User: What is the target, and where does the binder sit?

Advisor: It is a DUF3293 domain-containing protein from Rhodocyclales. The site combines a helix rich in acidic residues, the loop after it and nearby strands. All structures and binding outcomes here are computational predictions, not measurements.

User: Here is the target sequence: MVKTSELEVAYKATTYRVYLSGGICDLRIGQACEALRCWLETADCEQFSIITAYNPGSQPTDEAINAERQAQLECELLEGNYEPYAGQNVPDSDAWPVEESCFVPDLGPEDACALAEDYGQNAVISGGADGVPHLVWIEASEK

And the starting design, a 64-residue minibinder: RRIARRRRGGRRTRDERIAWIRAKLRRLAEDARRASPDEREQRYDRGNAALFKRILAYAERVRR

This is the structural model for those sequences.
């Protein structure tokens, strides 16, 4: 796990855009989104995660490689009976790349971290029924 | 211990995943046809159609 204050600042200075059936929601870490809360309530969903396979280790990576990795991650979600929704991680600064991501209802933080770790990620976003997204750092320990 | 699974023993086969993706794309296309122009600009189906087209292309290439 590579947690740095630079990464934490960057992840918090990012809009997590998700394309839900009730409309597009722009999420910020630590901030409630009423549209998301309502969507979760209607879907009878008590938790969610946002994950990506883009740019492992926060290192810029070729778009074709990123797209293939993301498709693989999304296919794994479908195999496990999750339904991913399209998303984009849009940093406030152009010093960080825009990344495709997915919003995954019912995926909890522990399982989200385990899955994203296989794709070399540092963190995921997870939240509960209150519609507040939280940054969750991935532990690289094998204990 | 239940890593990326929503439920035990209920995983989809490759053919079931492909069929599910195709059905989802059909539903997204139907929803888009019924939407007004302004609703289409804000609808989730544009982003999700691209997502599921990418997943479908991948799923058709792999054996599992």
């Amino acid at each position: 796990m590579v947690k740095t204050s630079e990464l934490e600042v960057a992840y918090k200075a990012t809009t997590y855009r998700v394309y839900l059936s009730g409309g597009i929601c722009d999420l910020r870490i630590g901030q409630a989104c009423e549209a998301l809360r309502c969507w979760l309530e209607t879907a009878d969903c008590e938790q969610f995660s946002i994950i990506t396979a883009y740019n492992p280790g926060s290192q810029p990576t070729d778009e074709a490689i990123n797209a293939e990795r993301q498709a693989q991650l999304e296919c794994e979600l479908l195999e496990g009976n999750y339904e991913p929704y399209a998303g984009q991680n849009v940093p406030d600064s152009d010093a960080w790349p825009v990344e495709e991501s997915c919003f995954v209802p019912d995926l909890g933080p522990e399982d989200a971290c385990a899955l994203a770790e296989d794709y070399g990620q540092n963190a995921v976003i997870s939240g509960g029924a209150d519609g507040v997204p939280h940054l969750v750092w991935i532990e690289a320990s094998e204990k | 211990r239940r890593i990326a699974r929503r439920r035990r023993g209920g995983r989809r086969t490759r053919d079931e995943r492909i069929a599910w993706i195709r059905a989802k794309l059909r539903r997204l296309a139907e929803d888009a046809r019924r939407a007004s122009p302004d609703e289409r600009e804000q609808r989730y189906d544009r982003g999700n159609a691209a997502l599921f087209k990418r997943i479908l292309a991948y799923a058709e290439r792999v054996r599992r």

What does Arg7→Ile + Lys24→Asn + Tyr58→Asn do to this binder?

Advisor: The variant is far inferior by the score, and the model cannot place it confidently. Originally, binder Lys24 forms a salt bridge with target Glu83, and Tyr58 lies against the target helix at Glu68, Ala71, Gln72 and Cys75. Asparagine has neither the charge nor the broad ring, so either loss could matter. Arg7 only grazed the target.

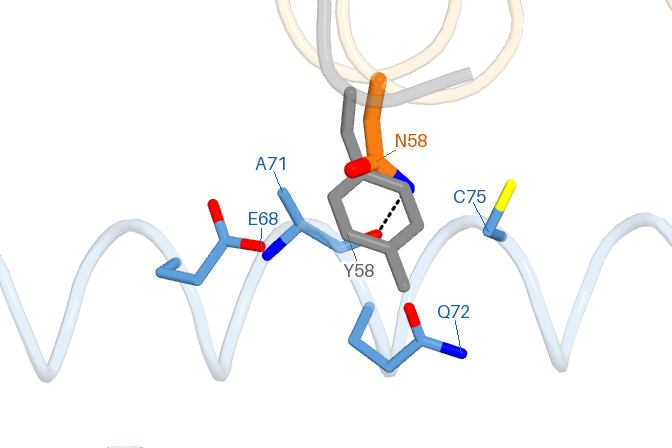
Tyr58→Asn beside target Glu68, Ala71, Gln72 and Cys75, with the old side chain gray, the new one orange and target residues blue. Here and below, any dashes link polar atoms that lie close in one sampled model; the discussion ignores those that don't recur across predictions.

User: What about Ala4→Tyr + Arg12→Ile + Asn48→His?

Advisor: It is predicted to bind more weakly than the starting design. Tyr4 reaches target Leu115, but Ile12 loses arginine's hydrogen bonds to the backbone of target Leu78 and Glu79. His48 rests on target Tyr85, giving up asparagine's hydrogen bonds to the Tyr19 and Ala86 backbone. The added packing apparently cannot replace those polar links.

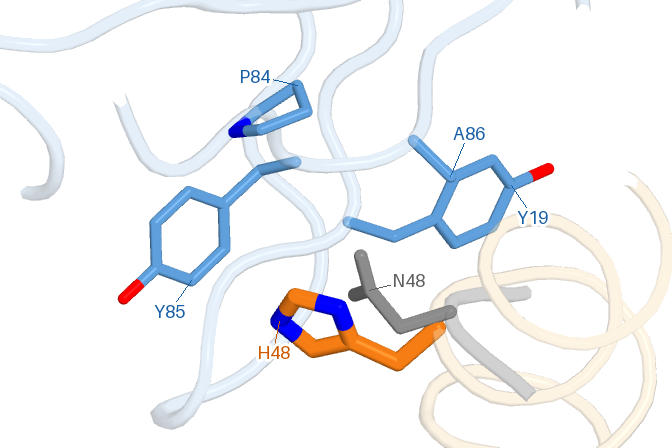
Asn48→His with target Tyr19, Pro84, Tyr85 and Ala86.

User: And Arg54→Tyr + Tyr58→Phe + Arg61→Lys?

Advisor: Predicted binding is much weaker, with no reliable placement. The three original residues line the binder's second helix, where Arg54 pairs with target Glu74 and Arg61 with Glu68. Two substitutions look conservative, but their effects cannot be separated from that of Tyr54.

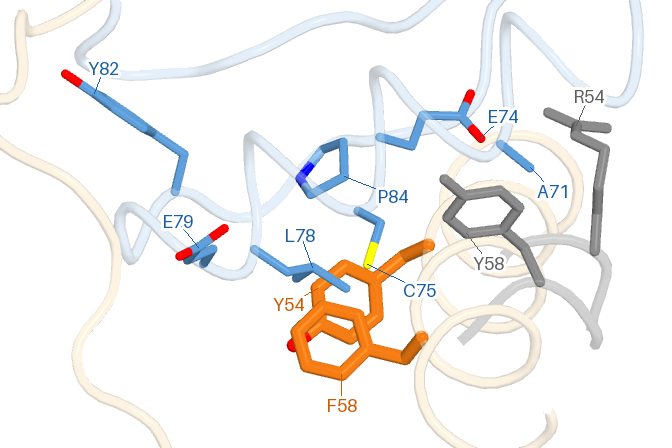
Arg54→Tyr and Tyr58→Phe laid onto the earlier pose, near target Ala71, Glu74 and Cys75.

User: How does Ile3→Leu + Arg12→Lys + Arg26→Ala fare?

Advisor: It is superior by the score and becomes the best design so far, carrying all three substitutions forward. In the binder's loop, Lys12 keeps the backbone hydrogen bond with target Glu79 and trades the one to Leu78 for one to Asn81. That may explain the gain, since positions 3 and 26 make no lasting contact, though it is not isolated.

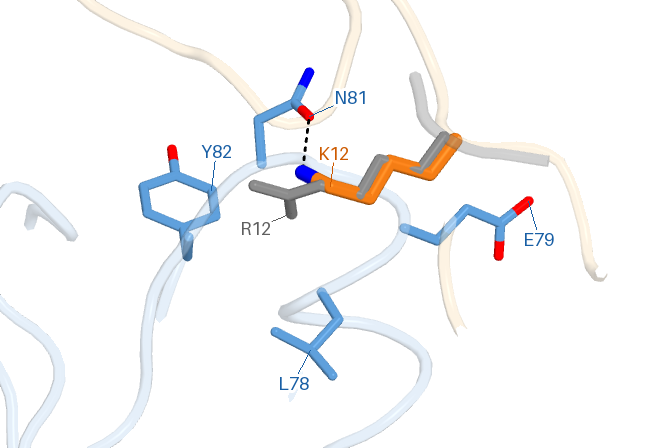
Arg12→Lys with target Leu78, Glu79 and Asn81.

User: What happens when that design takes Arg11→Tyr + Lys24→Glu?

Advisor: The model predicts far weaker binding. Two salt bridges disappear: binder Arg11 to target Glu79, and binder Lys24 to target Glu83. Tyr11 only brushes target Asn81, Glu24 finds no partner, and Lys12 loses its hydrogen bonds. These acidic sites probably prefer positive neighbors.

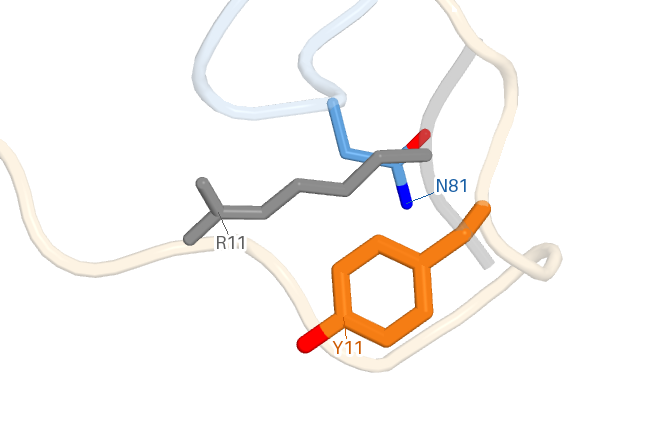
Arg11→Tyr near target Asn81, with the old binder laid onto the new pose.

User: What of Arg40→Leu + Tyr44→Asp + Ala59→Val?

Advisor: The score is about level, so the best design so far stays. Binder Tyr44 covered target Tyr19, Leu20 and Ser21, whereas Asp44 touches Tyr19 and Ile24. Val59 settles against target Cys75, and position 40 loses a glancing contact. Either the ring is dispensable or gains offset its loss.

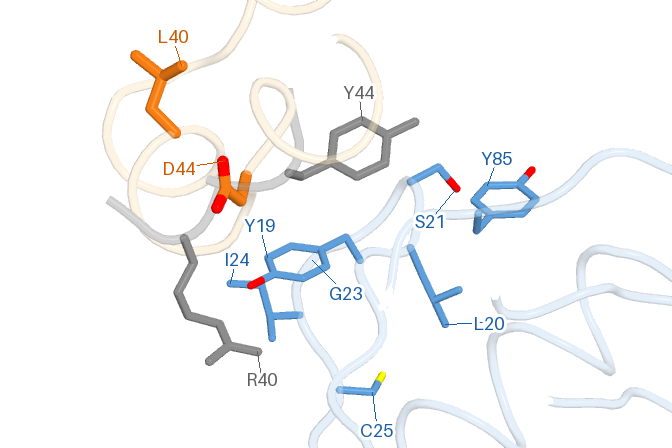
Tyr44→Asp and Arg40→Leu near target Tyr19, Leu20, Ser21 and Ile24.

User: How about Arg17→Lys + Leu51→Val + Arg61→Ile?

Advisor: This variant is far inferior by the score and has no trustworthy pose. Binder Arg17 lay along target Cys75, Leu78 and Glu79, while Leu51 reached Glu74, Tyr85 and Ala86. Valine may be too short for that space, and Ile61 cannot form a salt bridge with target Glu68.

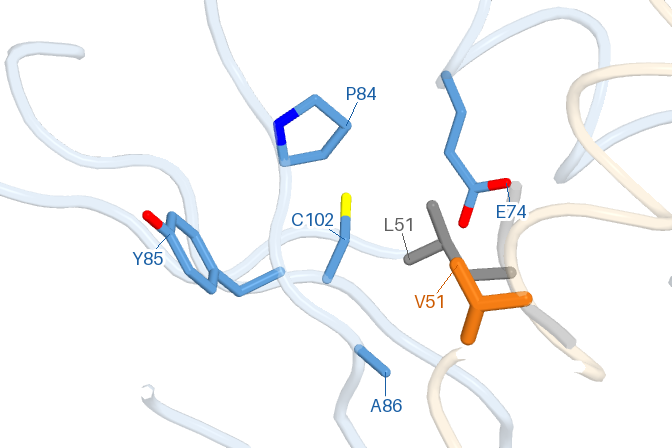
Leu51→Val laid onto the earlier pose, near target Glu74, Tyr85 and Ala86.

User: And Arg6→Tyr + Arg43→Leu?

Advisor: Predicted binding hardly changes, and neither substitution is kept. Position 6 skims the target with either side chain. Leu43 removes a positive charge near the target's own Arg17, but gives up contact with target Ile24, and binder Tyr44 loses packing too. These effects may cancel.

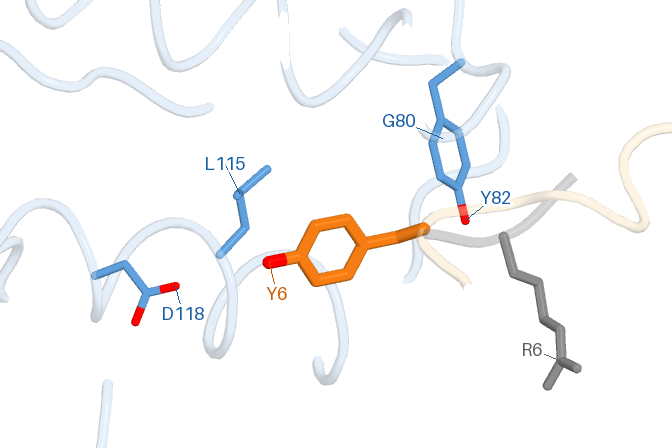
Arg6→Tyr near target Gly80, Tyr82 and Leu115, with the old binder laid onto the new pose.

User: What does Leu51→Met + Arg54→Ala do?

Advisor: It is predicted to bind more tightly, making it the best design so far. Met51 keeps leucine's contacts with target Glu74, Tyr85 and Ala86 and adds Pro84, perhaps because a flexible, unbranched chain fits better. Ala54 gives up the salt bridge to Glu74, so that pairing is dispensable here. Both substitutions carry forward, with the credit unresolved.

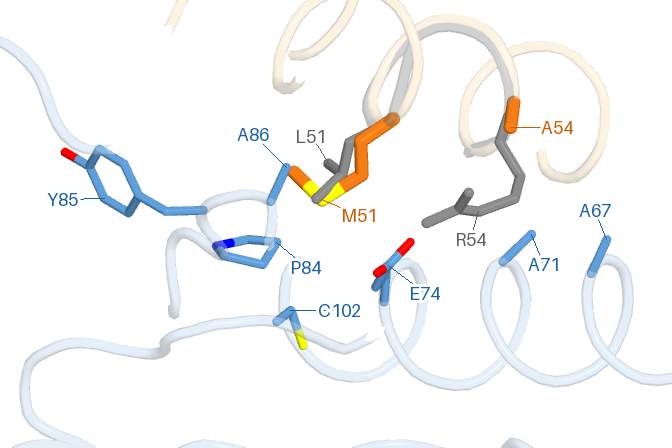
Leu51→Met and Arg54→Ala near target Ala71, Glu74, Pro84, Tyr85 and Ala86.

User: What follows from Phe52→Thr + Arg61→Met + Arg64→Leu?

Advisor: The score is far inferior, and the placement becomes uncertain. Binder Phe52 covered target Leu78 and Pro84, a hydrophobic patch that small, polar threonine probably covers poorly. The arginines' salt bridges, from 61 to target Glu68 and from 64 to Glu79, are also no longer possible.

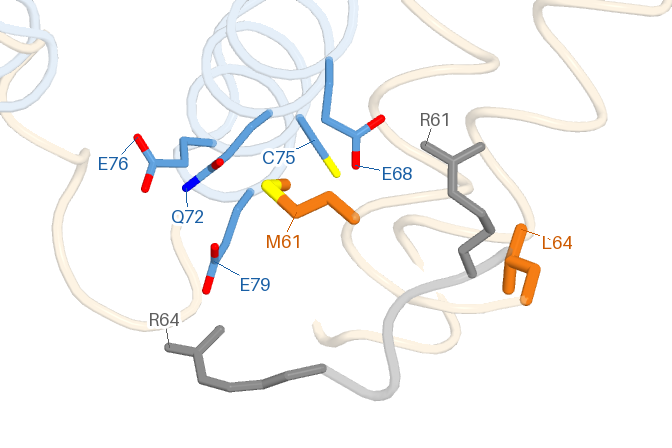
Arg61→Met and Arg64→Leu laid onto the earlier pose, near target Glu68 and Glu79.

User: And Arg2→Gln + Lys12→Gln?

Advisor: Weaker binding is predicted. Position 2 has no regular partner either way. Gln12 retains the backbone hydrogen bond with target Glu79 but loses the one to Asn81. That loss, or reduced positive charge against an acidic target, could be responsible.

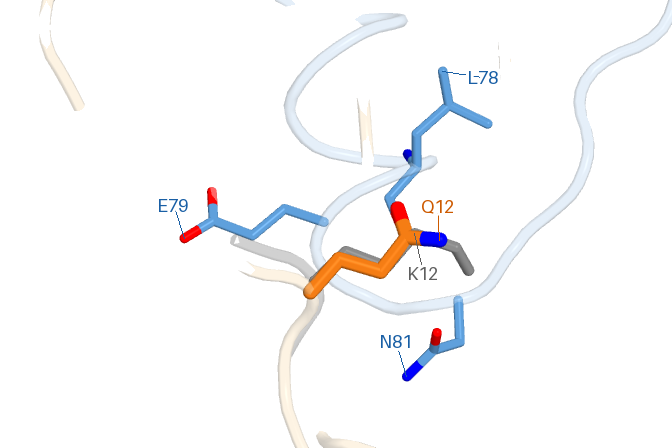
Lys12→Gln with target Leu78, Glu79 and Asn81.

User: What about Arg2→Glu + Trp20→Arg + Asn48→Tyr?

Advisor: It is predicted to bind far more weakly, and no dependable pose emerges. Trp20, on the binder's first helix, rested on target Leu78 and Glu83, and arginine lacks its broad hydrophobic face. Tyrosine at 48 is unlikely to reproduce the small amide's hydrogen bonds to the target backbone.

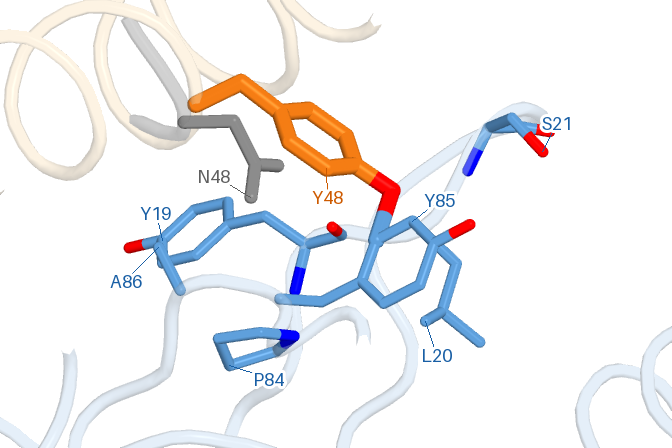
Asn48→Tyr near target Tyr19, Tyr85 and Ala86.

User: How does Met51→Trp + Arg64→His turn out?

Advisor: By the score it is far inferior. The binder shifts, and Trp51 lies against target Ala67 and Gln70, away from methionine's niche, which suggests the ring is too bulky. His64 scarcely reaches target Glu79, and binder Lys24 loses its salt bridge to Glu83.

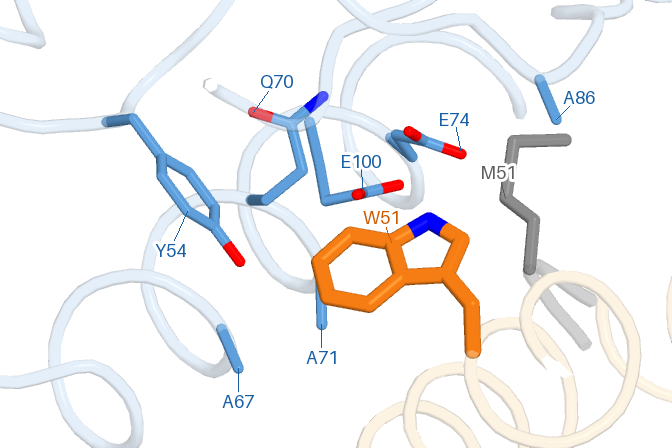
Met51→Trp near target Ala67, Gln70, Glu74 and Ala86.

User: And Arg11→Tyr + Gly47→Lys + Ile55→Trp?

Advisor: Binding is predicted to be much weaker, in a displaced pose. Binder Ile55 fitted against target Glu74, Cys75 and Leu78; Trp55 instead meets Leu78, Glu83 and Pro84, possibly for lack of room. Tyr11 again forfeits the salt bridge to target Glu79, while Lys47 makes only fleeting contact.

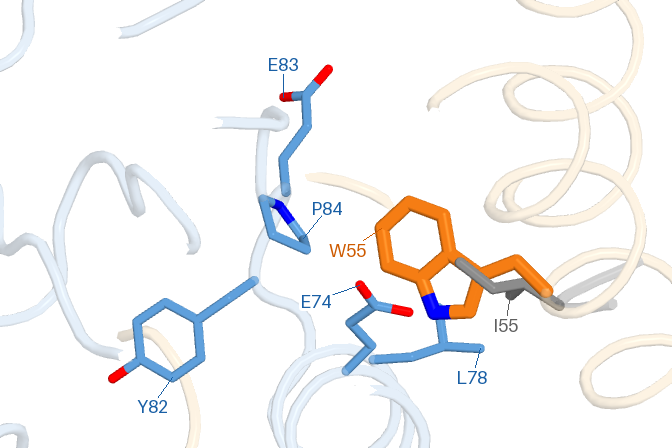
Ile55→Trp near target Leu78, Glu83 and Pro84, with the old binder laid onto the new pose.

User: What does Met51→Trp + Ala59→Ile + Arg64→Tyr give?

Advisor: A far inferior score. Ile59 gains contact with target Cys75, but Tyr64 loses Glu79, and Trp51 touches only Gln70 as the binder moves. Both variants with Trp51 shift and break the salt bridge from binder Lys24, strengthening the inference that it does not fit.

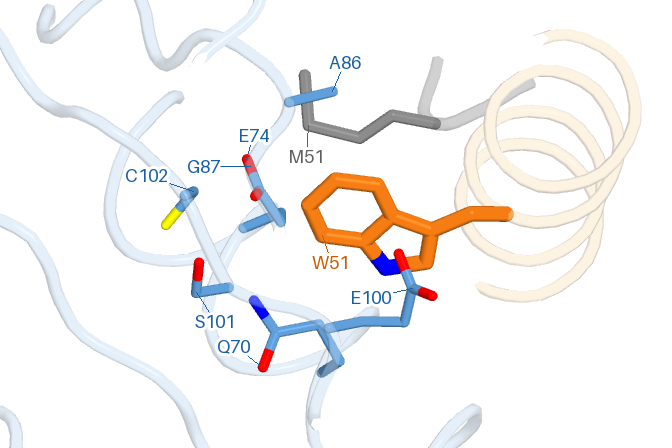
Met51→Trp near target Gln70, Glu74 and Ala86.

User: How about Arg40→Asp + Gly47→Ala + Arg64→Gln?

Advisor: Tighter binding is predicted, so this becomes the best design so far. Ala47 sets a methyl group against target Tyr19, which glycine only grazed, and alanine generally favors helices. Asp40 gains contact with target Ile24. Gln64 drops the salt bridge to Glu79, so its loss alone probably does not explain the earlier setbacks. All three carry forward, none tested alone.

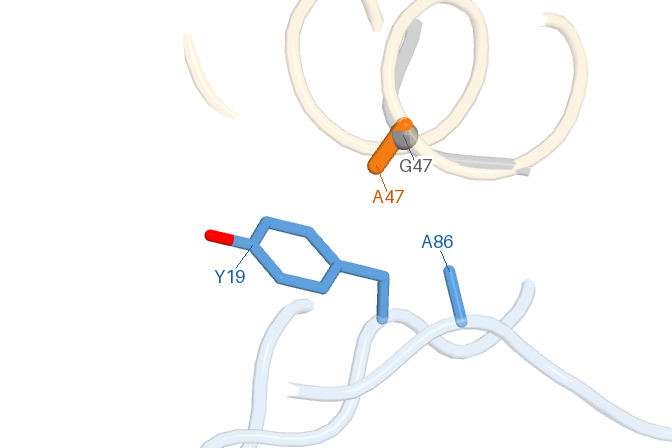
Gly47→Ala with target Tyr19 and Ala86.

User: And Ala4→Pro + Gly10→Pro?

Advisor: It is about equal by the score and is not adopted. Pro10 preserves glycine's backbone hydrogen bond to target Asn81, and position 4 stays peripheral. The binder's loop seems to tolerate the stiffer residues, although its Arg5 loses a hydrogen bond to target Tyr82.

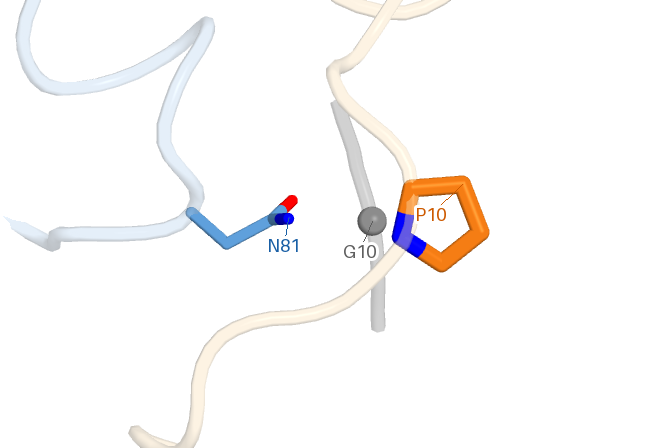
Gly10→Pro beside target Asn81.

User: What does Arg2→Gln + Lys12→Leu + Arg61→Glu do?

Advisor: This variant is predicted to bind more weakly. Leu12 keeps the backbone link with target Glu79 but loses the hydrogen bond to Asn81. Glu61 replaces the positive partner of target Glu68 with a like charge, and the contact disappears. Gln2 loses only a faint touch on target Asp118.

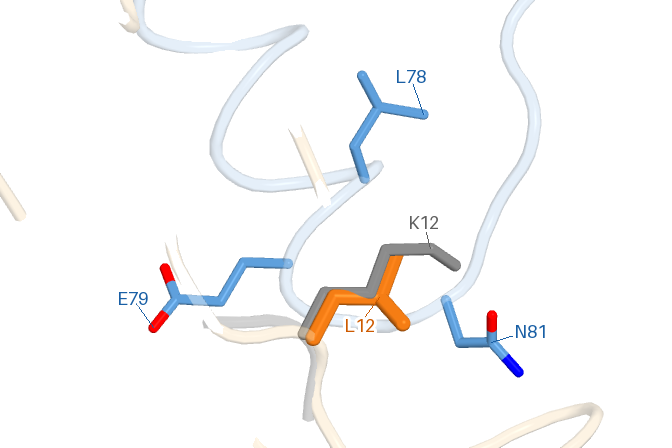
Lys12→Leu with target Leu78, Glu79 and Asn81.

User: Which design is best overall?

Advisor: The one carrying Ile3→Leu + Arg12→Lys + Arg26→Ala + Arg40→Asp + Gly47→Ala + Leu51→Met + Arg54→Ala + Arg64→Gln. It is far superior to the start by the score, with a confidently modeled interface.

Its sequence is: RRLARRRRGGRKTRDERIAWIRAKLARLAEDARRASPDEDEQRYDRANAAMFKAILAYAERVRQ

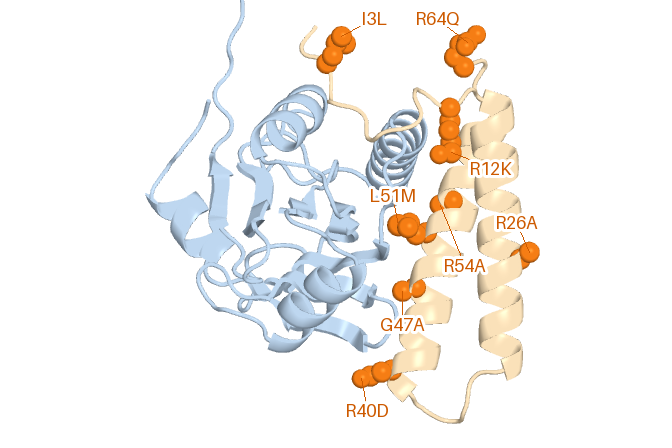
The final complex, with the target pale blue, the binder pale orange and side chains that differ from the start as orange spheres.

User: So what does this target want from a binder?

Advisor: The predictions favor a close-fitting hydrophobic center. Binder Trp20, Ile21, Phe52 and Ile55 surround target Leu78, with Arg17 alongside and Tyr58 lying on the target helix. Position 51 appears to suit a flexible, medium-sized chain such as methionine, and 47 a small one such as alanine.

Around that center, they favor positive residues near the target's glutamates: binder Arg11 and Lys12 by Glu79, Lys24 by Glu83 and Arg61 by Glu68. Binder Asn48 supplies a compact amide for hydrogen bonds to the target backbone. The salt bridges from positions 54 and 64 appear expendable.

The predictions disfavor tryptophan at 51 or 55, larger rings at 48, uncharged residues at 11 or 12, and replacing Lys24 or Arg61. Because the substitutions always come in groups, each of these preferences remains an inference.